# Fitting an antibody to a charged turn on a transposase domain

Charged side chains are costly to cover: a binder that displaces their water must offer something in return. This site, on a Transposase IS204/IS1001/IS1096/IS1165 zinc-finger domain-containing protein from Bacillota, puts acids and a lysine close together, beside strands carrying both polar and greasy groups.

Target sequence: MSNFYYIEEMLSLKEAEVTSLEMLEDKQILHLSIPKKEQCCPHCHTRTSRIKDYRSQTVFIAIVNDLPVYAQFRKRRYSCPACYRTFYPSLSFVQPYQRRSQ

Starting antibody Fv: VH: EVQLVESGGGLVQPGRSLRLSCTASGFSLSSSRMSWVRQAPGKGLEWVAEIVLLGSTIHTEYAESVKGRFTISRDDSKSIVYLQMNSLRTEDTALYYCTRRRSRTPGTPPEPPKSIYVWGKGTTVTVSS VL: DIQMTQSPSSVSASVGDRVTITCRASQSIIIFLNWYQQKPGKAPKLLIYAAKKLYSGVPSRFSGSGSGTDFTLTISSLQPEDFASYFCQQDIDYPYTFGGGTKVEME

Backbone model:
Amino acid sequence: MSNFYYIEEMLSLKEAEVTSLEMLEDKQILHLSIPKKEQCCPHCHTRTSRIKDYRSQTVFIAIVNDLPVYAQFRKRRYSCPACYRTFYPSLSFVQPYQRRSQ
Amino acid sequence: EVQLVESGGGLVQPGRSLRLSCTASGFSLSSSRMSWVRQAPGKGLEWVAEIVLLGSTIHTEYAESVKGRFTISRDDSKSIVYLQMNSLRTEDTALYYCTRRRSRTPGTPPEPPKSIYVWGKGTTVTVSS
Amino acid sequence: DIQMTQSPSSVSASVGDRVTITCRASQSIIIFLNWYQQKPGKAPKLLIYAAKKLYSGVPSRFSGSGSGTDFTLTISSLQPEDFASYFCQQDIDYPYTFGGGTKVEME
């Protein structure tokens, strides 16, 4: 908990909680938990909490002590009950092209 | 002694089930990313599934080809990783390897270099009428 | 999924030859590429991780290079025990895909 506070503050991770730090031989992974929240459909503005599926994503964060650090998390694909389209909510720490490459 | 020993393979008919076991020695499952990788006869390698303890949560991932049919699990007290394979198909025929990649947290004790990446010798699954 | 394209699919070589095997990823995997050696009837053995880091006990005639999408395994002077199949694997994103393999055969 205290070890994660500095990393969360430095990386401005307001949308996610760091649940663990994993150290591999060639990298470190910050495992994130993204809280489930009701979302507004970007197509029709209907509120939804319906989850179609999950997909893992890994994004580069920083170099720390000469090792690359990555964030890894499961993102939710929401479904809209009104227009039947699906979407991933925007995450401020993910660059637009990474978000779209889902 | 550092090793992974797979067992539970055999000949089964399509639609049946089989459970593979991987017995680990020389390291802790709590500091391990454990995976199953398969190799069809004369073919390349295909990653199948993975299990790892991240914080207090067991995390699992599956290849799309097995999702919904296979379940990876572990019993830390016995140092065994399982692969439950349901609704088997002929394309699941392969030699199944258990693998380990070390996954550390701060304060993890050092390990010999040979324990960091470990492969078992595999167990053969044949799915045939 | 990240596709891993490995070439050549086979190479005929003699003891003492320099052998070069390439692996291309369909998107950047930065440096997170492993190289394995597999002899007939045996499990794969790790040679190289993080594109260029030699795993413990691996002879120094093996080397890896590359970053991003293009990677190379080089055997500087082929030895009799090096006739085997070689596989690359990315381990940055699920599923951790492998290349199709390269069989190194005696000429």

All structures and binding effects here are computed, not measured. H: and L: mark the antibody's heavy and light chains, each numbered sequentially, and target residues have no prefix. Each variant is built on the best design so far and compared with it.

## The light chain at the turn

L:A50V/L:D91E enlarges an alanine that grazes D26 and lengthens an aspartate that lies near D26 and holds K27 by a salt bridge and a backbone hydrogen bond. Predicted binding is reduced. The variant has no reliable pose, though the extra bulk may crowd the turn.

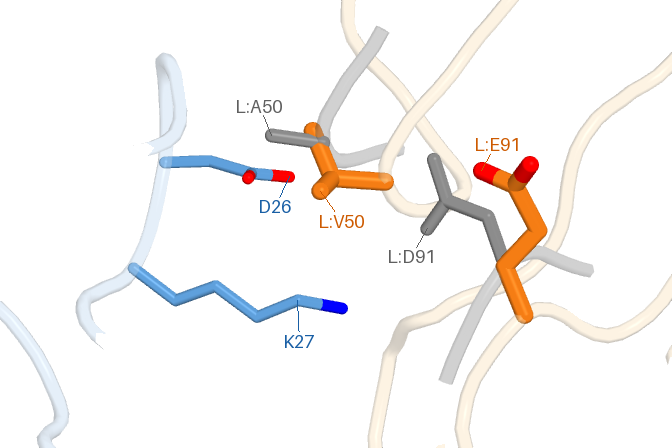
L:D91E and L:A50V near D26 and K27, with old side chains gray, new ones orange and target residues blue. Only one of the repeated predictions is pictured each time, with dashes for its possible hydrogen bonds; the description keeps to bonds found in a majority of the models.

H:R33H/H:L54R/H:R104Q/L:F32R reaches across the interface. H:R33 forms a salt bridge with E22, H:L54 rests on E22 and H31, and H:R104 lies against M23, their backbones hydrogen-bonded. L:F32 covers D26, K27, P68 and Y70. The variant comes out far behind in the prediction and cannot be placed with confidence. Giving up both a salt bridge and an aromatic surface is a plausible cause.

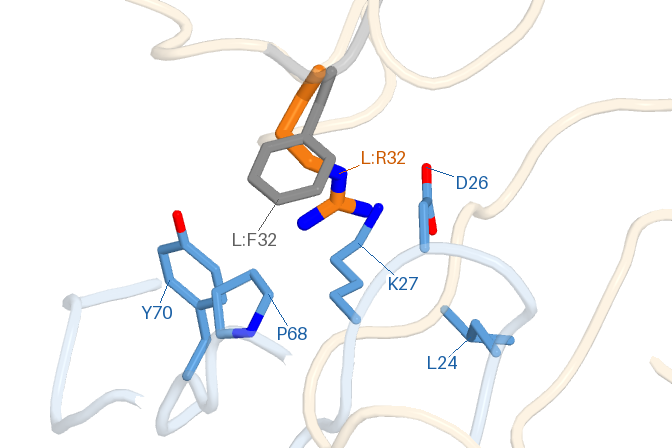
L:F32R laid onto the earlier pose, near D26, K27, P68 and Y70.

H:R101G/L:F32R/L:Y49T/L:Y94F replaces the same phenylalanine, along with H:R101 near K27, L:Y49 at the fringe of E25 and D26, and L:Y94 against S56. Predicted binding is greatly reduced, and the pose is uncertain. L:F32R could put a positive charge beside K27, but it is never tested alone.

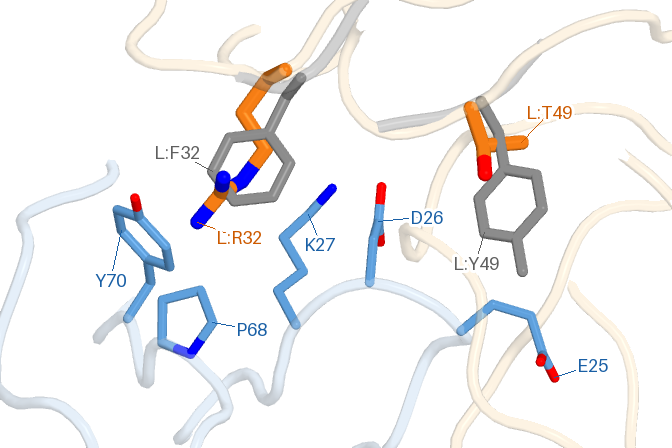
L:F32R and L:Y49T on the earlier pose, with E25, D26, K27 and Y70.

## The heavy chain along E22 and M23

H:L54N/H:S103P changes the leucine over E22 and H31 and a serine that hydrogen-bonds to E22. This pair falls far behind in the prediction. No dependable structure emerges, but proline lacks the serine's hydrogen-bond donors, and asparagine offers less nonpolar surface than leucine.

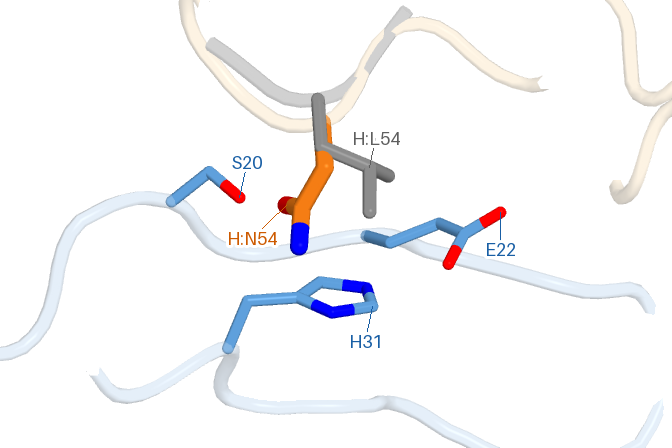
H:L54N on the earlier pose, beside S20, E22 and H31.

H:S103D/H:R104H alters that serine and the arginine paired with M23. Predicted binding is sharply reduced, with no clear placement. Aspartate would confront E22 with a like charge where a hydroxyl used to bond, a likely source of strain.

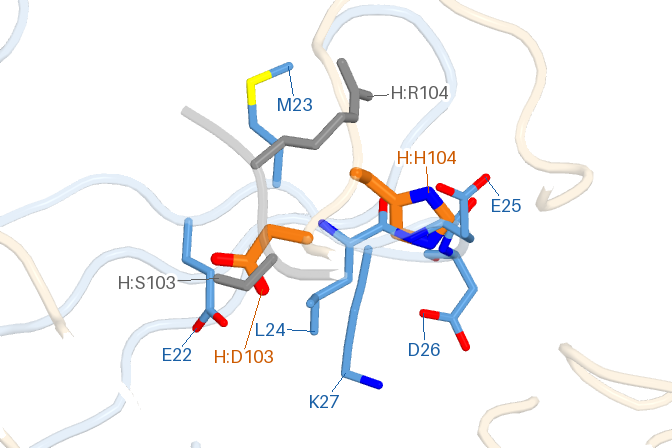
H:S103D and H:R104H on the earlier pose, along target residues E22 to K27.

## Around E25 and D26

H:R102N/L:I31D removes an arginine salt-bridged to E25 and puts an acid in place of an isoleucine with no lasting target contact. The variant comes out far ahead in the prediction, and both substitutions carry forward.

H:N102 only brushes L24 and E25, while L:D31 sits near the like charge of D26, so local contacts do not explain the gain. Elsewhere, L:F32 trades D26 and P68 for I29, L:K53 meets D26, L:I92 meets T58, and H:E61 loses its hydrogen bond to S56. The light chain may be better seated overall.

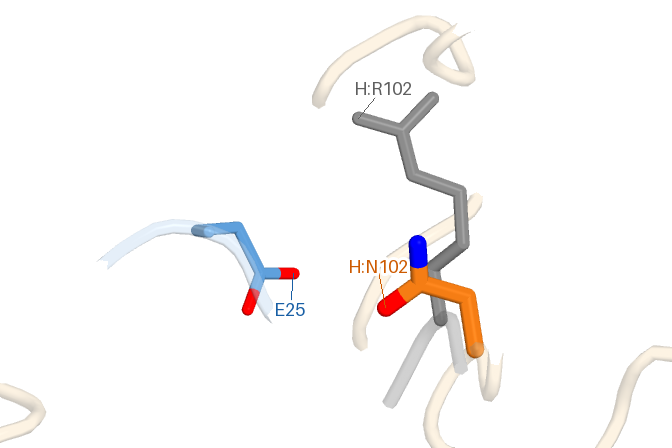
H:R102N beside E25.

H:N102R/H:P113D/L:D31I/L:D93N reverses both substitutions and also changes H:P113, which has no stable contact, and L:D93, which rests on S56. Predicted binding is greatly reduced, and the pose is unresolved. Undoing the previous gain may be enough to explain this, though the other substitutions could contribute.

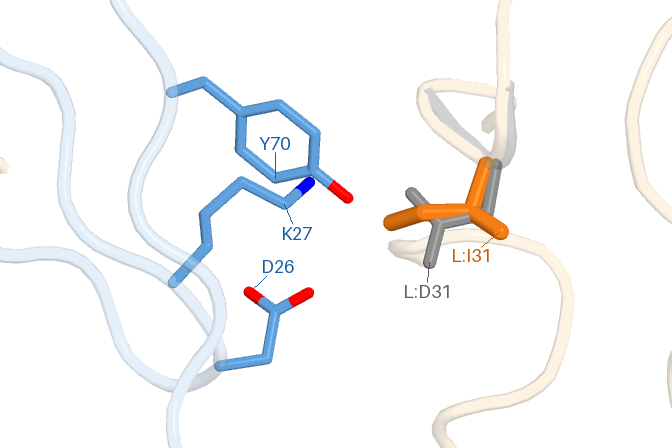
L:D31I on the earlier pose, with D26, K27 and Y70.

H:T108S/H:S115K/H:I116T/L:Y49I changes two CDR-H3 residues without steady contacts, plus H:I116 against E25 and the framework residue L:Y49, now against D26. Predicted binding is improved, and all four substitutions are kept.

H:T116 stays against E25 and adds a hydrogen bond to it. L:I49 touches both E25 and D26, and L:I30 and L:F32 gain contact with T58. Threonine plausibly suits a partly covered carboxylate because it keeps a branched shape while supplying a hydroxyl, but its share of the gain is not isolated.

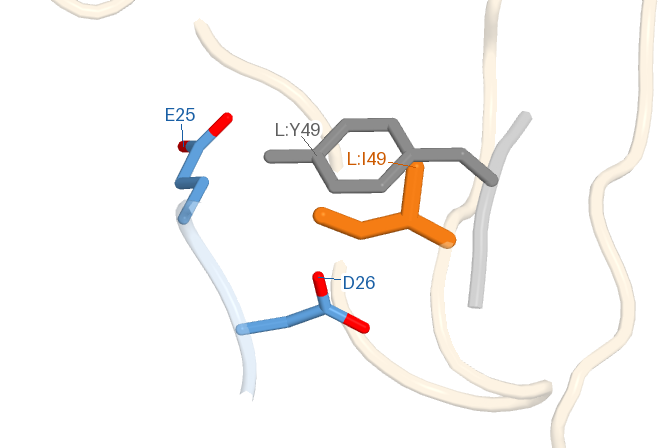
L:Y49I beside E25 and D26.

## CDR-H3 beside M23 and L24

H:N102R/H:R104Y replaces the asparagine that skims L24 and E25 and the arginine lying along M23. Predicted binding is essentially unchanged, so neither is kept. H:R102 grazes M23 and L24 without recovering its salt bridge. H:Y104 preserves both the packing and the backbone bond with M23, which probably explains the tolerance.

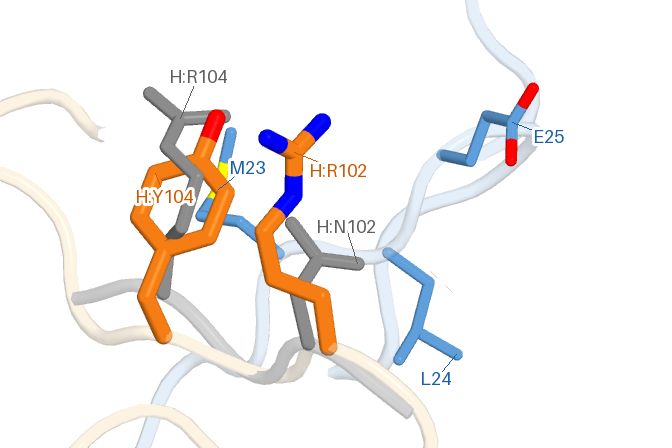
H:R104Y and H:N102R with M23, L24 and E25.

In H:G55A/H:R101K, the glycine lies at the edge of T19 and S20, and the arginine now forms a salt bridge with D26 while remaining near K27. The variant comes out about level in the prediction and is set aside. H:A55 remains peripheral, and H:K101 rests on L24. Losing an attraction and a repulsion together may roughly cancel.

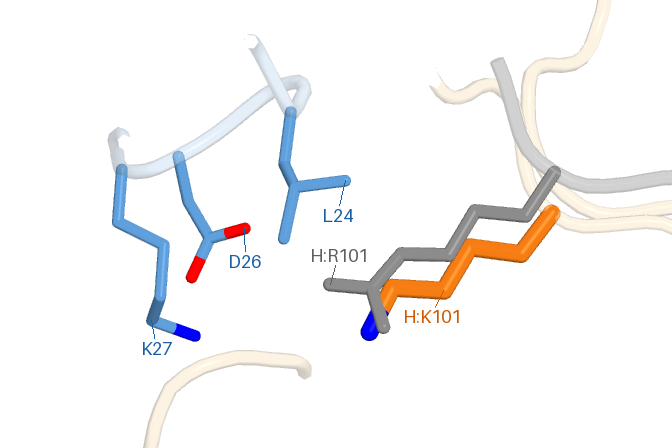
H:R101K with L24, D26 and K27.

## Across the strands, from E22 to Y70

H:S103R/L:I30L/L:D31L/L:K53N changes the serine bonded to E22 and the isoleucine on T58 and Y70. It also replaces L:D31, now grazing Y70, and L:K53, grazing E25 and D26. The result is far behind in the prediction, without a trustworthy pose. Arginine complements E22 in charge but may be too large for the serine's place, and the light-chain changes could also matter.

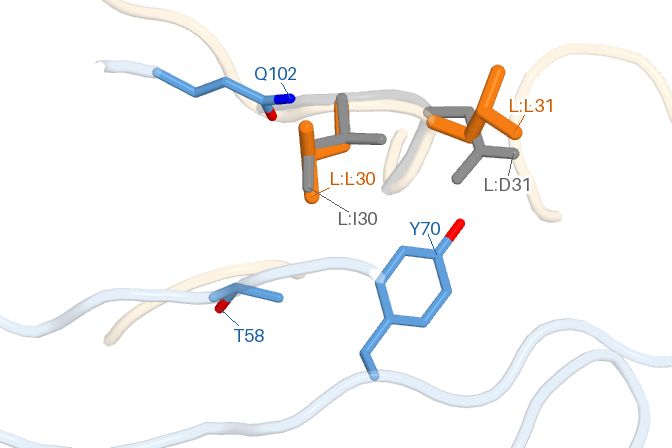
L:I30L and L:D31L on the earlier pose, near T58, Y70 and Q102.

H:R33K/H:L54H/H:S103D/L:Q27Y alters the arginine, leucine and serine around E22, plus a glutamine just reaching R55. Predicted binding is greatly reduced. H:K33 keeps the salt bridge, and H:H54 hydrogen-bonds to S20 while touching H31, but H:D103 places negative charge beside E22. The pose shifts, parting H:R101 from D26 and K27, and H:P106 from M23. Repulsion between the acids may drive that movement.

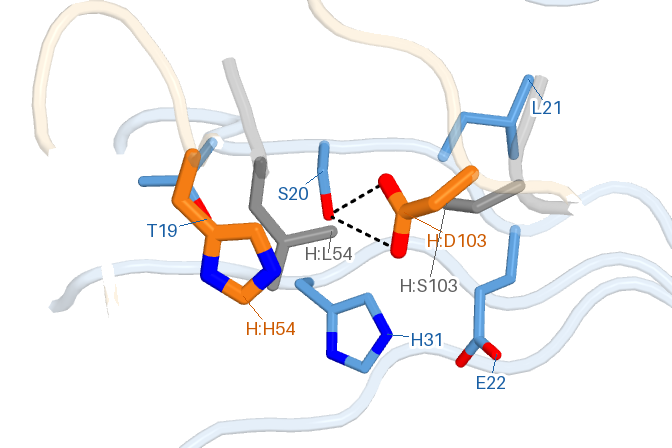
H:L54H and H:S103D near S20, E22 and H31, with the old binder laid onto the new pose.

H:R33N/H:G55L/H:R104M/L:A50H replaces the arginines at E22 and M23, the glycine near T19 and S20, and an alanine now against D26. It lands far behind in the prediction, with its contacts uncertain. Asparagine cannot form the salt bridge, and enlarging two small residues may add crowding.

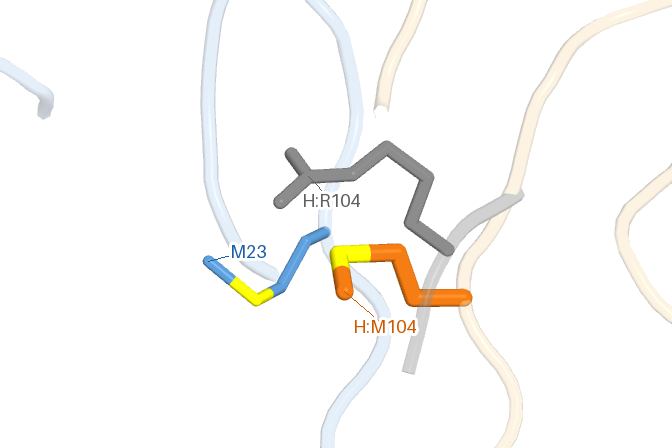
H:R104M on the earlier pose, beside M23.

H:L54T/H:S103D/L:F32V/L:I49V changes the leucine and serine at E22, the isoleucine on E25 and D26, and the phenylalanine now spanning K27, I29, T58 and Y70. Predicted binding is steeply reduced, and no convincing pose is found. Three smaller side chains probably leave gaps, while aspartate would again face E22.

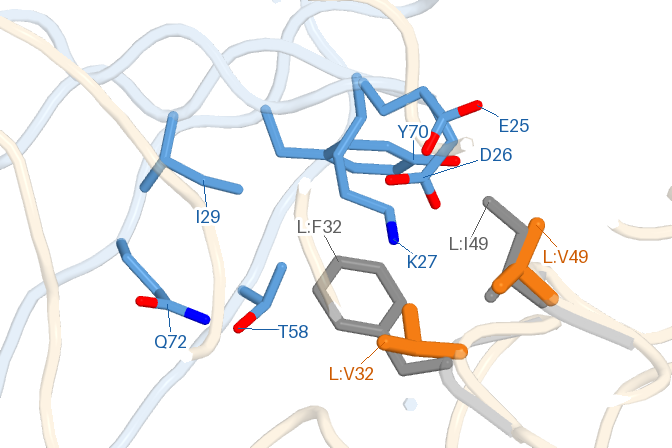
L:F32V and L:I49V on the earlier pose, with E25, D26, K27, I29, T58 and Y70.

## The acidic edge, from E22 to D26

H:R104F/L:D31F/L:K53Y/L:Y55H changes the arginine on M23 and three residues with glancing contacts: L:D31 at Y70, L:K53 at E25 and D26, and L:Y55 at E25. The variant comes out far behind in the prediction and lacks a settled pose. Since tyrosine is tolerated at H:104, suspicion leans toward the light-chain substitutions.

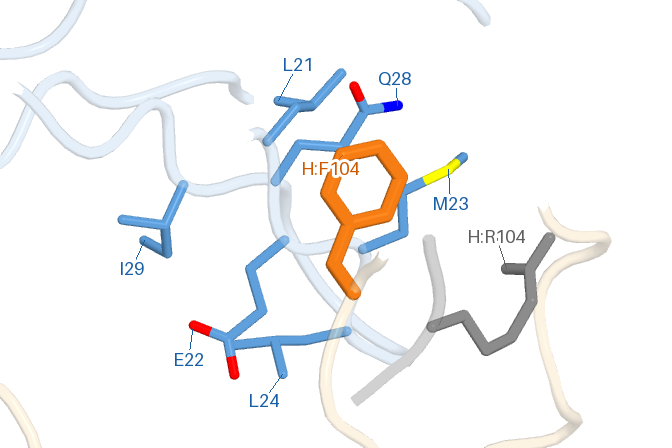
H:R104F on the earlier pose, near L21, E22, M23 and L24.

H:R33Y/H:T116W puts aromatic rings in place of the arginine bridging to E22 and the threonine bonded to E25. Predicted binding is greatly reduced. Yet each new residue lies against its glutamate and hydrogen-bonds to it. H:R101 leaves D26 and K27 for a salt bridge with E22, H:N102 bonds to E25, and H:L54 loses E22. A neutral donor at H:33 may be a poor replacement for the charge, even with H:R101 stepping in.

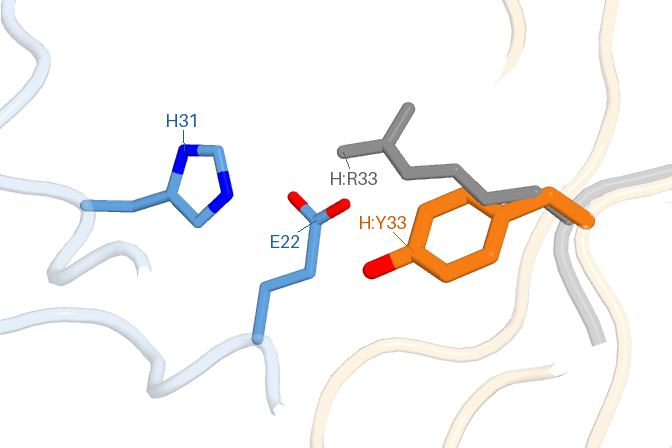
H:R33Y beside E22 and H31.

H:N102R/H:R104G/H:T116W/L:D91E changes the asparagine near L24 and E25, the arginine on M23, the threonine on E25, and an aspartate that no longer has a steady contact. Predicted binding is about unchanged, and the variant is not adopted.

H:G104 retains the backbone bond to M23, and H:R102 adds a hydrogen bond to that residue's backbone. This may offset the packing lost from H:104 and H:P106 on M23 and from L:F32 on T58. H:W116 rests on E25 without a hydrogen bond, and its tolerance here points to H:R33Y as the likelier problem in the preceding variant.

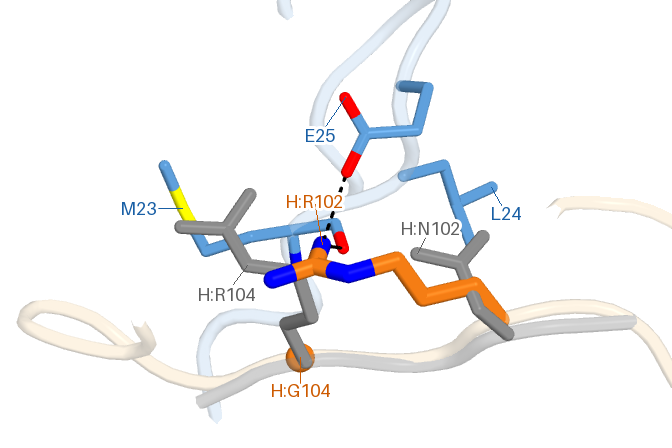
H:R104G and H:N102R with M23, L24 and E25.

## The whole interface

The best design overall carries H:R102N/H:T108S/H:S115K/H:I116T/L:I31D/L:Y49I. It comes out far ahead of the start in the prediction, with moderate confidence in the modelled interface.

Final sequence: VH: EVQLVESGGGLVQPGRSLRLSCTASGFSLSSSRMSWVRQAPGKGLEWVAEIVLLGSTIHTEYAESVKGRFTISRDDSKSIVYLQMNSLRTEDTALYYCTRRNSRTPGSPPEPPKKTYVWGKGTTVTVSS VL: DIQMTQSPSSVSASVGDRVTITCRASQSIIDFLNWYQQKPGKAPKLLIIAAKKLYSGVPSRFSGSGSGTDFTLTISSLQPEDFASYFCQQDIDYPYTFGGGTKVEME

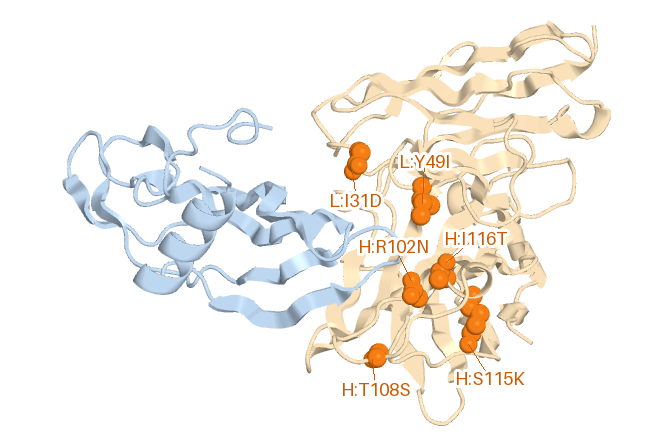
The final complex, with the target pale blue, the binder pale orange and side chains that differ from the start as orange spheres.

The predictions favor surrounding E22 with a positive charge at H:33, a nonpolar leucine at H:54 and a small hydrogen-bond donor at H:103. They also favor an aromatic ring at L:32 across K27, I29, T58 and Y70, with L:I30 alongside. Every variant that disturbs these positions falls far behind, although always with other substitutions present.

At M23, the backbone bond from H:104 seems to matter more than the side chain, since variants with tyrosine or glycine can hold level. Around E25 and D26, the favored combination includes compact residues, threonine at H:116 and isoleucine at L:49, and needs no salt bridge from H:102. Aspartate at L:31 appears worth retaining, though its contacts do not show why.

The predictions argue against an acid, proline or arginine at H:103, a neutral residue at H:33, loss of the ring at L:32, and extra bulk at L:50 beside D26.